The starting design is a nanobody (VHH) modelled against a flavin reductase like domain-containing protein from Phycisphaerae. It meets the target with all three CDR loops and one face of its framework. The structures and binding effects described here come from a prediction model, so they are plausible guesses rather than measurements.

Target sequence: MSQSEDQVVQSALGLFPSGLYLMTAAFDDQRGGMLVHSVQCCGTDPALLCIAARKGHQIDPLIRDSRSFALGVLGSGDRLIERRFRGKDAAPSNHAAVGDDDPFDAIETTSLVTGSPMIPRCKIWFDCEVMRRVDLEAELELFVGLVVGVLHDGQRVKIDPITDSLG

Starting nanobody: QVQLQESGGGLVQPGGSLRLSCAASGFEFDNFSMYWVRQAPEKGLEWVSTINQNGSNKYYKDSVKGRFTVSRDNAKNTLYLQMNSLKPEDAAQYYCAALGFDGDKLKLYRGQGTQVTVSS

A model of the two together, with the target as the first chain:
Amino acid sequence: MSQSEDQVVQSALGLFPSGLYLMTAAFDDQRGGMLVHSVQCCGTDPALLCIAARKGHQIDPLIRDSRSFALGVLGSGDRLIERRFRGKDAAPSNHAAVGDDDPFDAIETTSLVTGSPMIPRCKIWFDCEVMRRVDLEAELELFVGLVVGVLHDGQRVKIDPITDSLG
Amino acid sequence: QVQLQESGGGLVQPGGSLRLSCAASGFEFDNFSMYWVRQAPEKGLEWVSTINQNGSNKYYKDSVKGRFTVSRDNAKNTLYLQMNSLKPEDAAQYYCAALGFDGDKLKLYRGQGTQVTVSS
């Protein structure tokens, strides 16, 4: 494939509708966050999300060990938050950033069910358990998350995915 | 064949303790989030506790927080619920349940239950 043809393919791939989201996790008093762009609701009962995320980020061991994450929807008013998490997409060796060990420093945070950090200034958060990870053997992997909580405009909802289904 | 077999229920006085067990077989236990639910007479099914696949996250209904502890032993395919400071309102049939992917399908399994009775 020529470089011109590769540029066409890459440009076309960039036209898929996408969003801006912050995927967070915490484990053993450490926490992290990663900007992600491809999120799809893939079930409503139970509530399921599918997230395409870049492999090798500093968050990866936190998600692995907690088997959980939170997902925040970033809007136009969240540019400062976006900038805090836009930076080196870390290979683990690059996370030794001097002076920036905690990207949540000086940012007000809360949690709901999983302990994954949420930033209440972002109005919509999904708190998820990892139900499945699919390695695509490429730069990305897929997560299937079961939604166990929602933070929406200050409303804190904990979701019981089980009793209605057992009914 | 999938099986979830609860045990450890019984009669206890208020303030007493019980430990429930749920032995699992027929599926990959480590791939499933596990749940305790209960049903009292003339009431609907009520969620009590959740523990995720590796035990890193444990969740409780507010009324049992601090009194109940959920745990799992994935080497033994067994789920536990330690119930302390039992109250009359805790009396119910207790069921374990499992939610997870079994192959490419999301599955929900439930046991037959064990009875917990709290009387003075």

Residues are numbered sequentially along each chain, not by an antibody scheme. CDR1 reaches target Glu129, while CDR2 spreads hydrogen bonds along target Asp65 to Ser68. In CDR3, Leu99 and Phe101 cover a patch of strands bearing target Met131, Arg132, Val144 and Leu146. Framework residues Val37, Leu45 and Arg110 gather around Leu166, on a helix near the target's C-terminus.

Each variant is built on and compared with the template, meaning the best design so far.

## Variant 1: Asn52 to His, Leu108 to Ile

In CDR2, Asn52 hydrogen-bonds to the backbone of target Ser66, and in CDR3, Leu108 rests against target Ile162, Ser165 and Leu166. Changing them to His and Ile is predicted to impair binding severely. The nanobody can no longer be placed reliably, so there are no new contacts to interpret, and either substitution could be responsible.

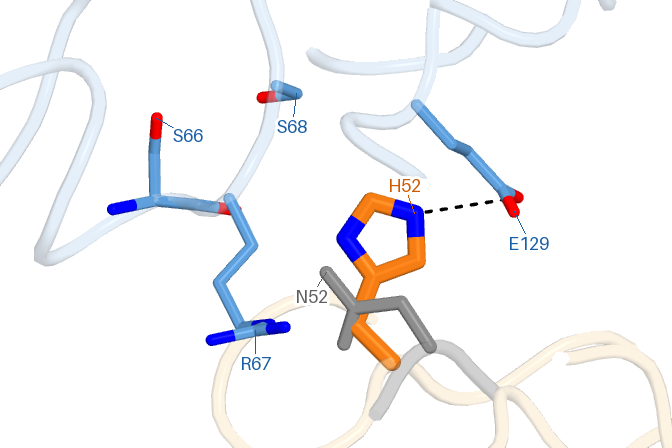
Asn52 to His near target Ser66, Arg67, Ser68 and Glu129, with the old side chain in gray, the new one in orange and target residues in blue. Dashes in these pictures mark polar contacts in a single prediction; the description keeps to bonds found in a majority of the models.

## Variant 2: Ser33 to Arg

Ser33 in CDR1, a hydrogen-bond partner of target Glu129, becomes Arg. The substitution is predicted to be beneficial, and this variant becomes the template.

Arg33 forms a salt bridge with Glu129 and also leans on target Leu146. Arginine probably suits this spot because its charged tip pairs with the acid while its long stem reaches the hydrophobic surface next door. Elsewhere, binder Asn57 gains a hydrogen bond to Glu129, and binder Lys65 no longer sits near the like charge of target Lys158.

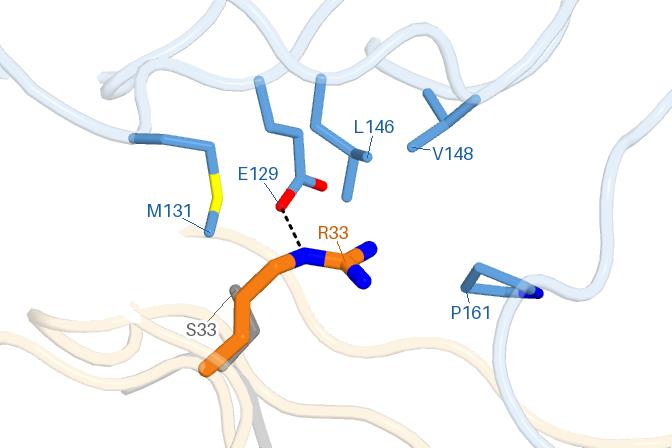
Ser33 to Arg, with target Glu129, Met131, Leu146, Val148 and Pro161.

## Variant 3: Arg33 to Asn

Asn now replaces Arg33, the partner of target Glu129 and Leu146. The predicted effect is strongly deleterious, and no dependable binding arrangement emerges. Short and neutral, asparagine cannot form the salt bridge and probably cannot reach the leucine. The original serine did support a bound arrangement without a charge, so asparagine's shape may also fit poorly.

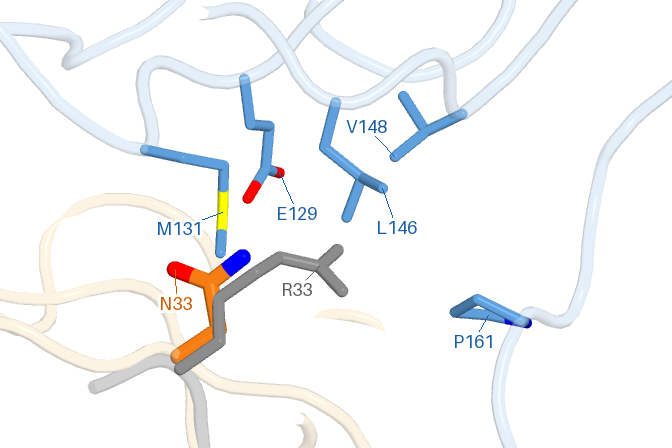
Arg33 to Asn, overlaid on the template's pose beside target Glu129, Met131 and Leu146.

## Variant 4: Tyr35 to Leu, Gln53 to Glu

Binder Tyr35 lies against target Ile162, while Gln53 in CDR2 touches target Arg67 and hydrogen-bonds both to it and to the backbone of target Val130. With Leu and Glu in their places, binding is predicted to be impaired.

Leu35 still reaches Ile162, but Glu53 keeps no lasting contact, despite the nearby arginine. Opposite charges do not guarantee a salt bridge, and this carboxylate may prefer to stay in water. The smaller side chain at position 35 could also contribute.

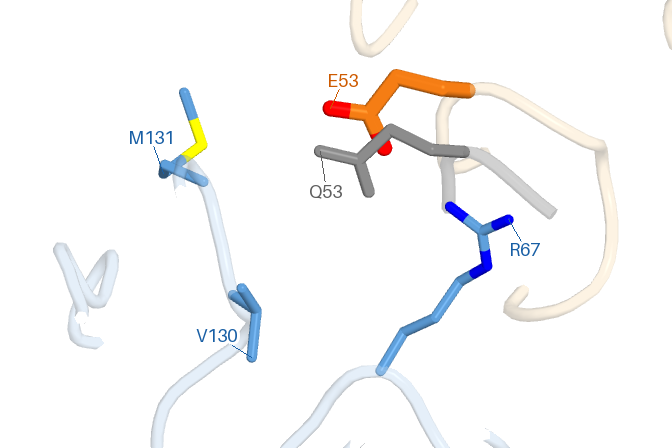
Gln53 to Glu, with target Arg67, Val130 and Met131.

## Variant 5: Asn57 to Tyr

Asn57 in CDR2 hydrogen-bonds to target Ser68, Glu129 and the backbone of Ser66. Putting Tyr here is predicted to be deleterious. The ring settles against target Ser66 and Thr114, with a hydrogen bond to the Thr114 backbone, but the asparagine's bonds are gone, as is the one from binder Gln53 to target Arg67. An aromatic ring may be too bulky for this corner.

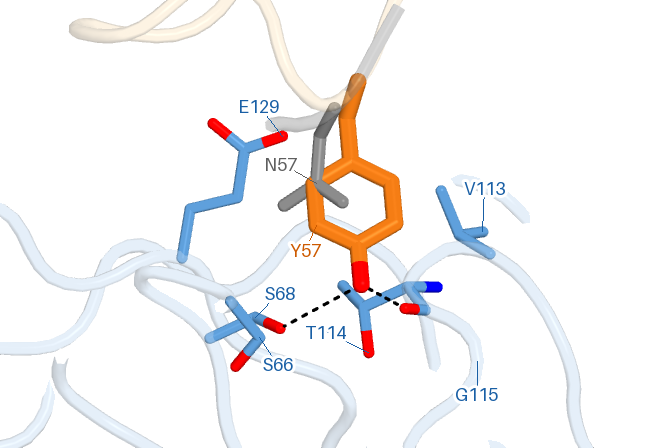
Asn57 to Tyr among target Ser66, Ser68, Thr114 and Glu129.

## Variant 6: Gln53 to Leu

Leu takes the place of Gln53, which hydrogen-bonds to target Arg67 and the Val130 backbone. This is predicted to improve binding, so the template now carries Arg33 and Leu53.

Leucine gives up both hydrogen bonds and simply lies against Arg67. The carbon stem of an arginine is a useful nonpolar surface, and covering it may be worth more than polar bonds that must compete with water.

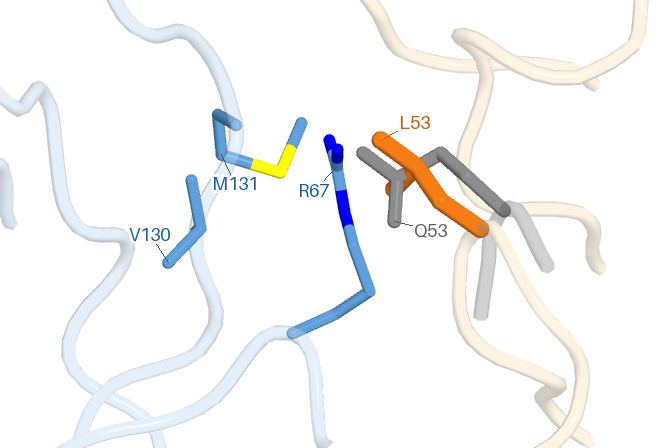
Gln53 to Leu beside target Arg67, Val130 and Met131.

## Variant 7: Asn52 to Ser, Phe101 to Trp

In the current template, Asn52 rests on target Glu129, and Phe101 covers target Met131, Arg132 and Val144. Shrinking the first to Ser and enlarging the second to Trp is predicted to impair binding.

Ser52 only grazes Glu129, and Trp101 meets the same residues as phenylalanine did. The pair seems to lose packing in one place without finding new partners in the other, though the two effects cannot be separated.

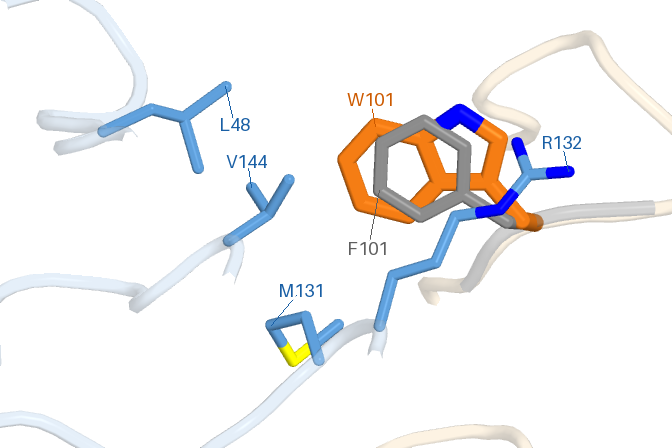
Phe101 to Trp, with target Leu48, Met131, Arg132 and Val144.

## Variant 8: Asn57 to Arg, Leu108 to Lys

Arg replaces Asn57, which now hydrogen-bonds to target Ser68 and touches Thr114, while Lys replaces Leu108, which sits against target Ser165 and Leu166. The combination is predicted to be deleterious.

The new contacts look attractive: Arg57 adds hydrogen bonds to the target backbone at Ser66 and Thr114, and Lys108 forms a salt bridge with target Asp45. However, position 108 lets go of Leu166, and binder Asn54 and Ser56 lose their bonds to the target backbone. Those losses, along with the cost of partly burying charges, may outweigh the gains.

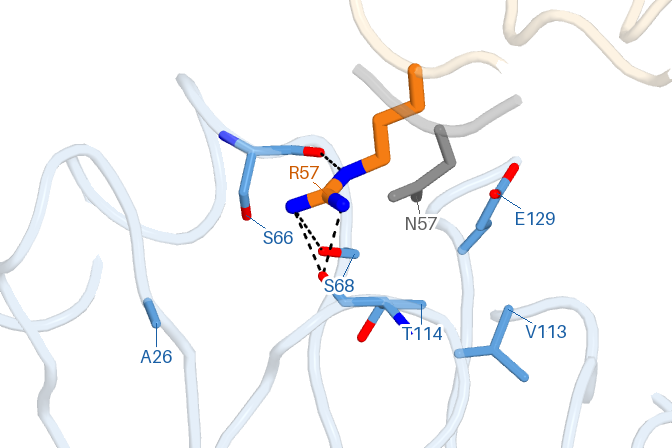
Asn57 to Arg among target Ser66, Ser68, Thr114 and Glu129.

## Variant 9: Leu53 to Ile

Leu53, which lies against target Arg67, is exchanged for its isomer Ile. Binding is predicted to be impaired. Ile53 still contacts Arg67, but binder Arg33 loses a contact it has with target Met131 in the template. Isoleucine branches closer to the backbone, which may shift the local packing, although the contacts offer only a partial explanation.

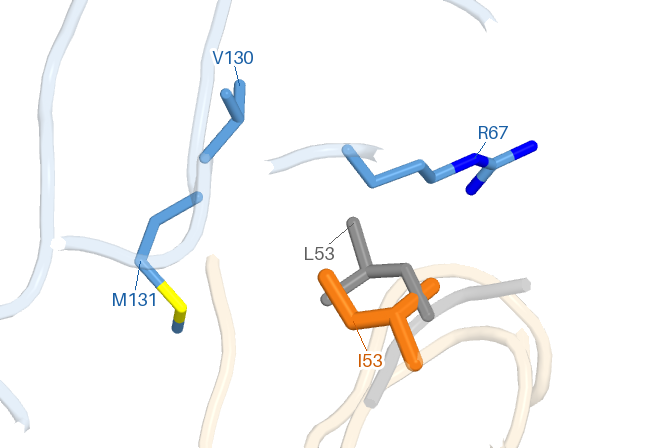
Leu53 to Ile beside target Arg67, Val130 and Met131.

## Variant 10: Arg33 to Trp, Asp104 to Gly

Arg33 pairs with target Glu129 and touches Met131 and Leu146, while Asp104 in CDR3 forms a salt bridge with target Arg132. Substituting Trp and Gly is predicted to be highly deleterious, leaving the nanobody's placement uncertain. Neither new residue can form a salt bridge, which is a likely reason, and glycine may also loosen CDR3.

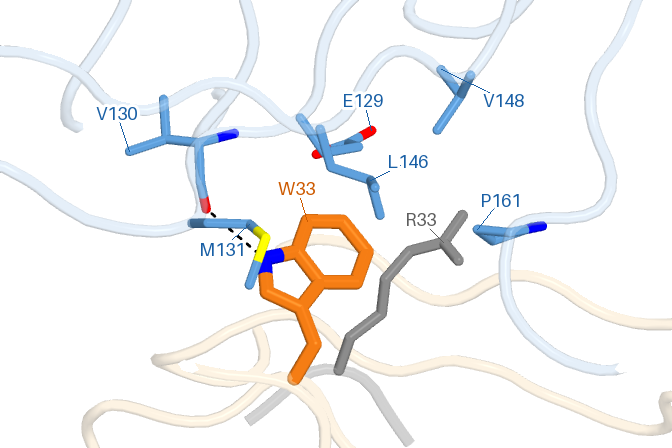
Arg33 to Trp, with target Glu129, Met131, Leu146 and Val148.

## Variant 11: Asn52 to His, Asn57 to Leu

Two CDR2 asparagines change: Asn52, which touches target Glu129, becomes His, and Asn57, which contacts target Ser68 and Thr114, becomes Leu. Together they are predicted to impair binding.

His52 hydrogen-bonds to Glu129 and the backbone of target Arg67, and Leu57 sits against Thr114 and Glu129. Between them, binder Asn54 loses contact with Arg67, and binder Ser56 loses its bond to the target Ser66 backbone. The larger histidine may gain its contacts by displacing the rest of the loop.

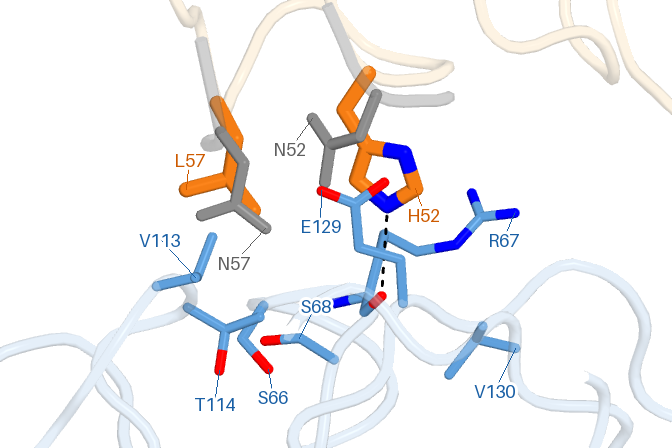
Asn52 to His and Asn57 to Leu, with target Ser66, Arg67, Ser68, Thr114 and Glu129.

## Variant 12: Asn54 to Val, Tyr59 to Phe

Binder Asn54 hydrogen-bonds to the backbone of target Asp65 and touches Arg67. Binder Tyr59 leans on target Val113 and hydrogen-bonds to Glu129. Replacing them with Val and Phe has a deleterious predicted effect.

Val54 stays on Arg67 and Phe59 on Val113, but both hydrogen bonds disappear, and neighbouring CDR2 bonds to target Ser66 and Ser68 go too. At least one of the removed polar groups probably helps hold the loop in place.

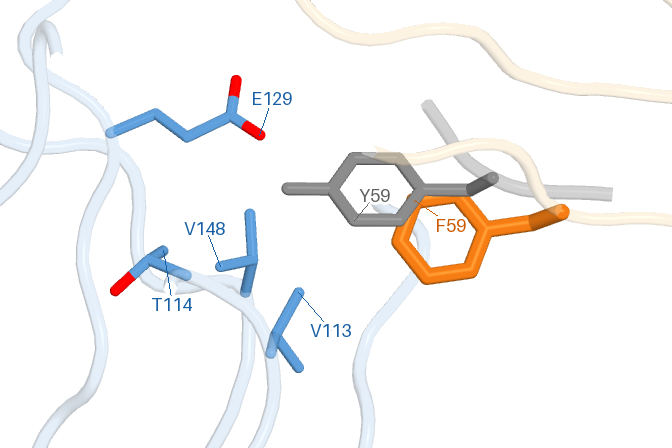
Tyr59 to Phe, with target Val113, Thr114, Glu129 and Val148.

## Variant 13: Leu53 to Ile, Tyr59 to His

Here Ile replaces Leu53 beside target Arg67, and His replaces Tyr59 beside target Val113 and Glu129. The prediction is for impaired binding.

Ile53 merely brushes target Val130, and binder Arg33 again loses target Met131. His59 keeps Val113 but appears too short to reach Glu129. Since Ile53 is already unfavorable alone, the histidine's share is unclear.

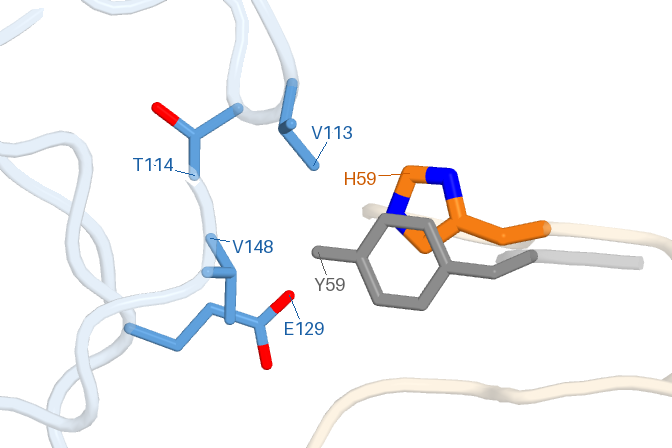
Tyr59 to His, with target Val113, Thr114, Glu129 and Val148.

## Variant 14: Asp30 to Ser, Asn57 to Leu

Asp30 in CDR1, which has no consistent contact with the target, becomes Ser. Asn57, which hydrogen-bonds to target Ser68 and touches Thr114, becomes Leu. The pair is predicted to be beneficial, and both substitutions join the template.

Ser30 also stays off the target, while Leu57 trades the hydrogen bond for packing against Thr114 and Glu129. A medium-sized nonpolar side chain may fit well here, but an indirect benefit from removing the charge at position 30 is also possible. Variant 11 also carries Leu57, which suggests that His52 hurts there, that Ser30 helps here, or both.

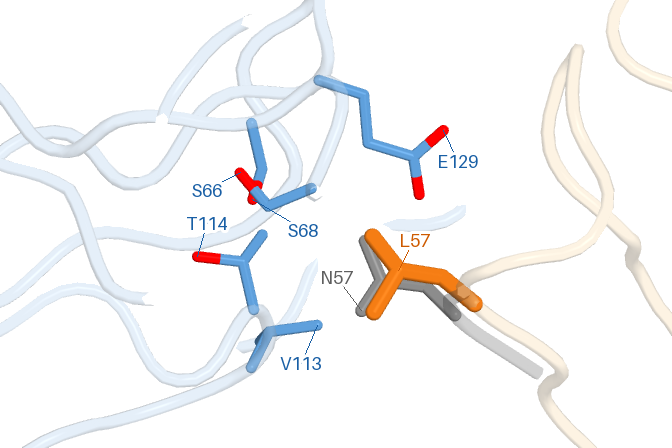
Asn57 to Leu among target Ser66, Ser68, Val113, Thr114 and Glu129.

## Variant 15: Tyr35 to Leu, Leu57 to Tyr

Tyr35, on target Ile162, becomes Leu, and Leu57, on target Thr114 and Glu129, becomes Tyr. This exchange is predicted to impair binding greatly.

Leu35 shifts to target Pro161, and Tyr57 leaves Glu129 for the contacts it makes in variant 5. Binder Lys65 also returns to the neighbourhood of target Lys158, where repulsion is likely. Tyr57 is unfavorable alone in variant 5, and losing the Ile162 contact may add to the cost.

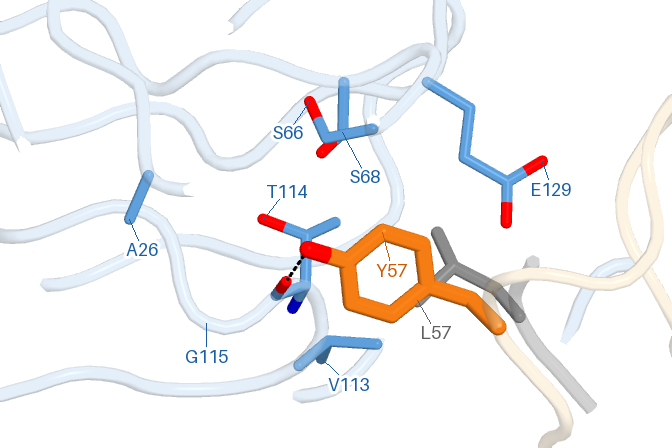
Leu57 to Tyr among target Ser66, Ser68, Thr114 and Glu129.

## The final design

The best design overall is variant 14, which combines Asp30 to Ser, Ser33 to Arg, Gln53 to Leu and Asn57 to Leu. It is predicted to bind far better than the starting nanobody, with moderate confidence in the modelled interface.

Final nanobody: QVQLQESGGGLVQPGGSLRLSCAASGFEFSNFRMYWVRQAPEKGLEWVSTINLNGSLKYYKDSVKGRFTVSRDNAKNTLYLQMNSLKPEDAAQYYCAALGFDGDKLKLYRGQGTQVTVSS

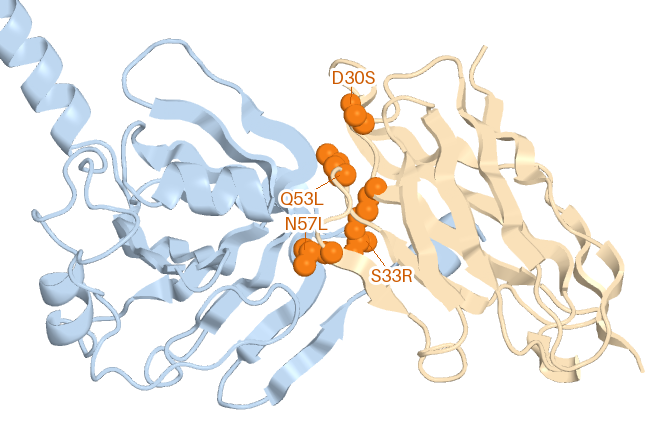
The final complex, with the target in pale blue, the binder in pale orange and the side chains that differ from the start as orange spheres.

## What this target wants

The predictions favor a binder organized around target Glu129. Arg at binder position 33 supplies both a positive charge for that acid and a long stem for target Met131 and Leu146, while Tyr59 adds a hydrogen bond to the same glutamate. In CDR2, position 53 does best with Leu against target Arg67. Leu also appears to suit position 57, although its predicted benefit is seen only alongside Ser30.

Around this core, the favored design keeps Asn54 and Ser56 bonded to the target backbone, Leu99 and Phe101 over target Met131, and Tyr35 and Leu108 against the target's C-terminal helix, where framework residues surround target Leu166.

The predictions argue against replacing Arg33, and against Ile at position 53 or Tyr at 57. Changes at binder positions 35, 52, 54, 59, 101, 104 and 108 appear only in unfavorable pairs, so the case for preserving each is less direct. Extra hydrogen bonds or charges are not favored when they come at the expense of CDR2's existing hold on the target backbone.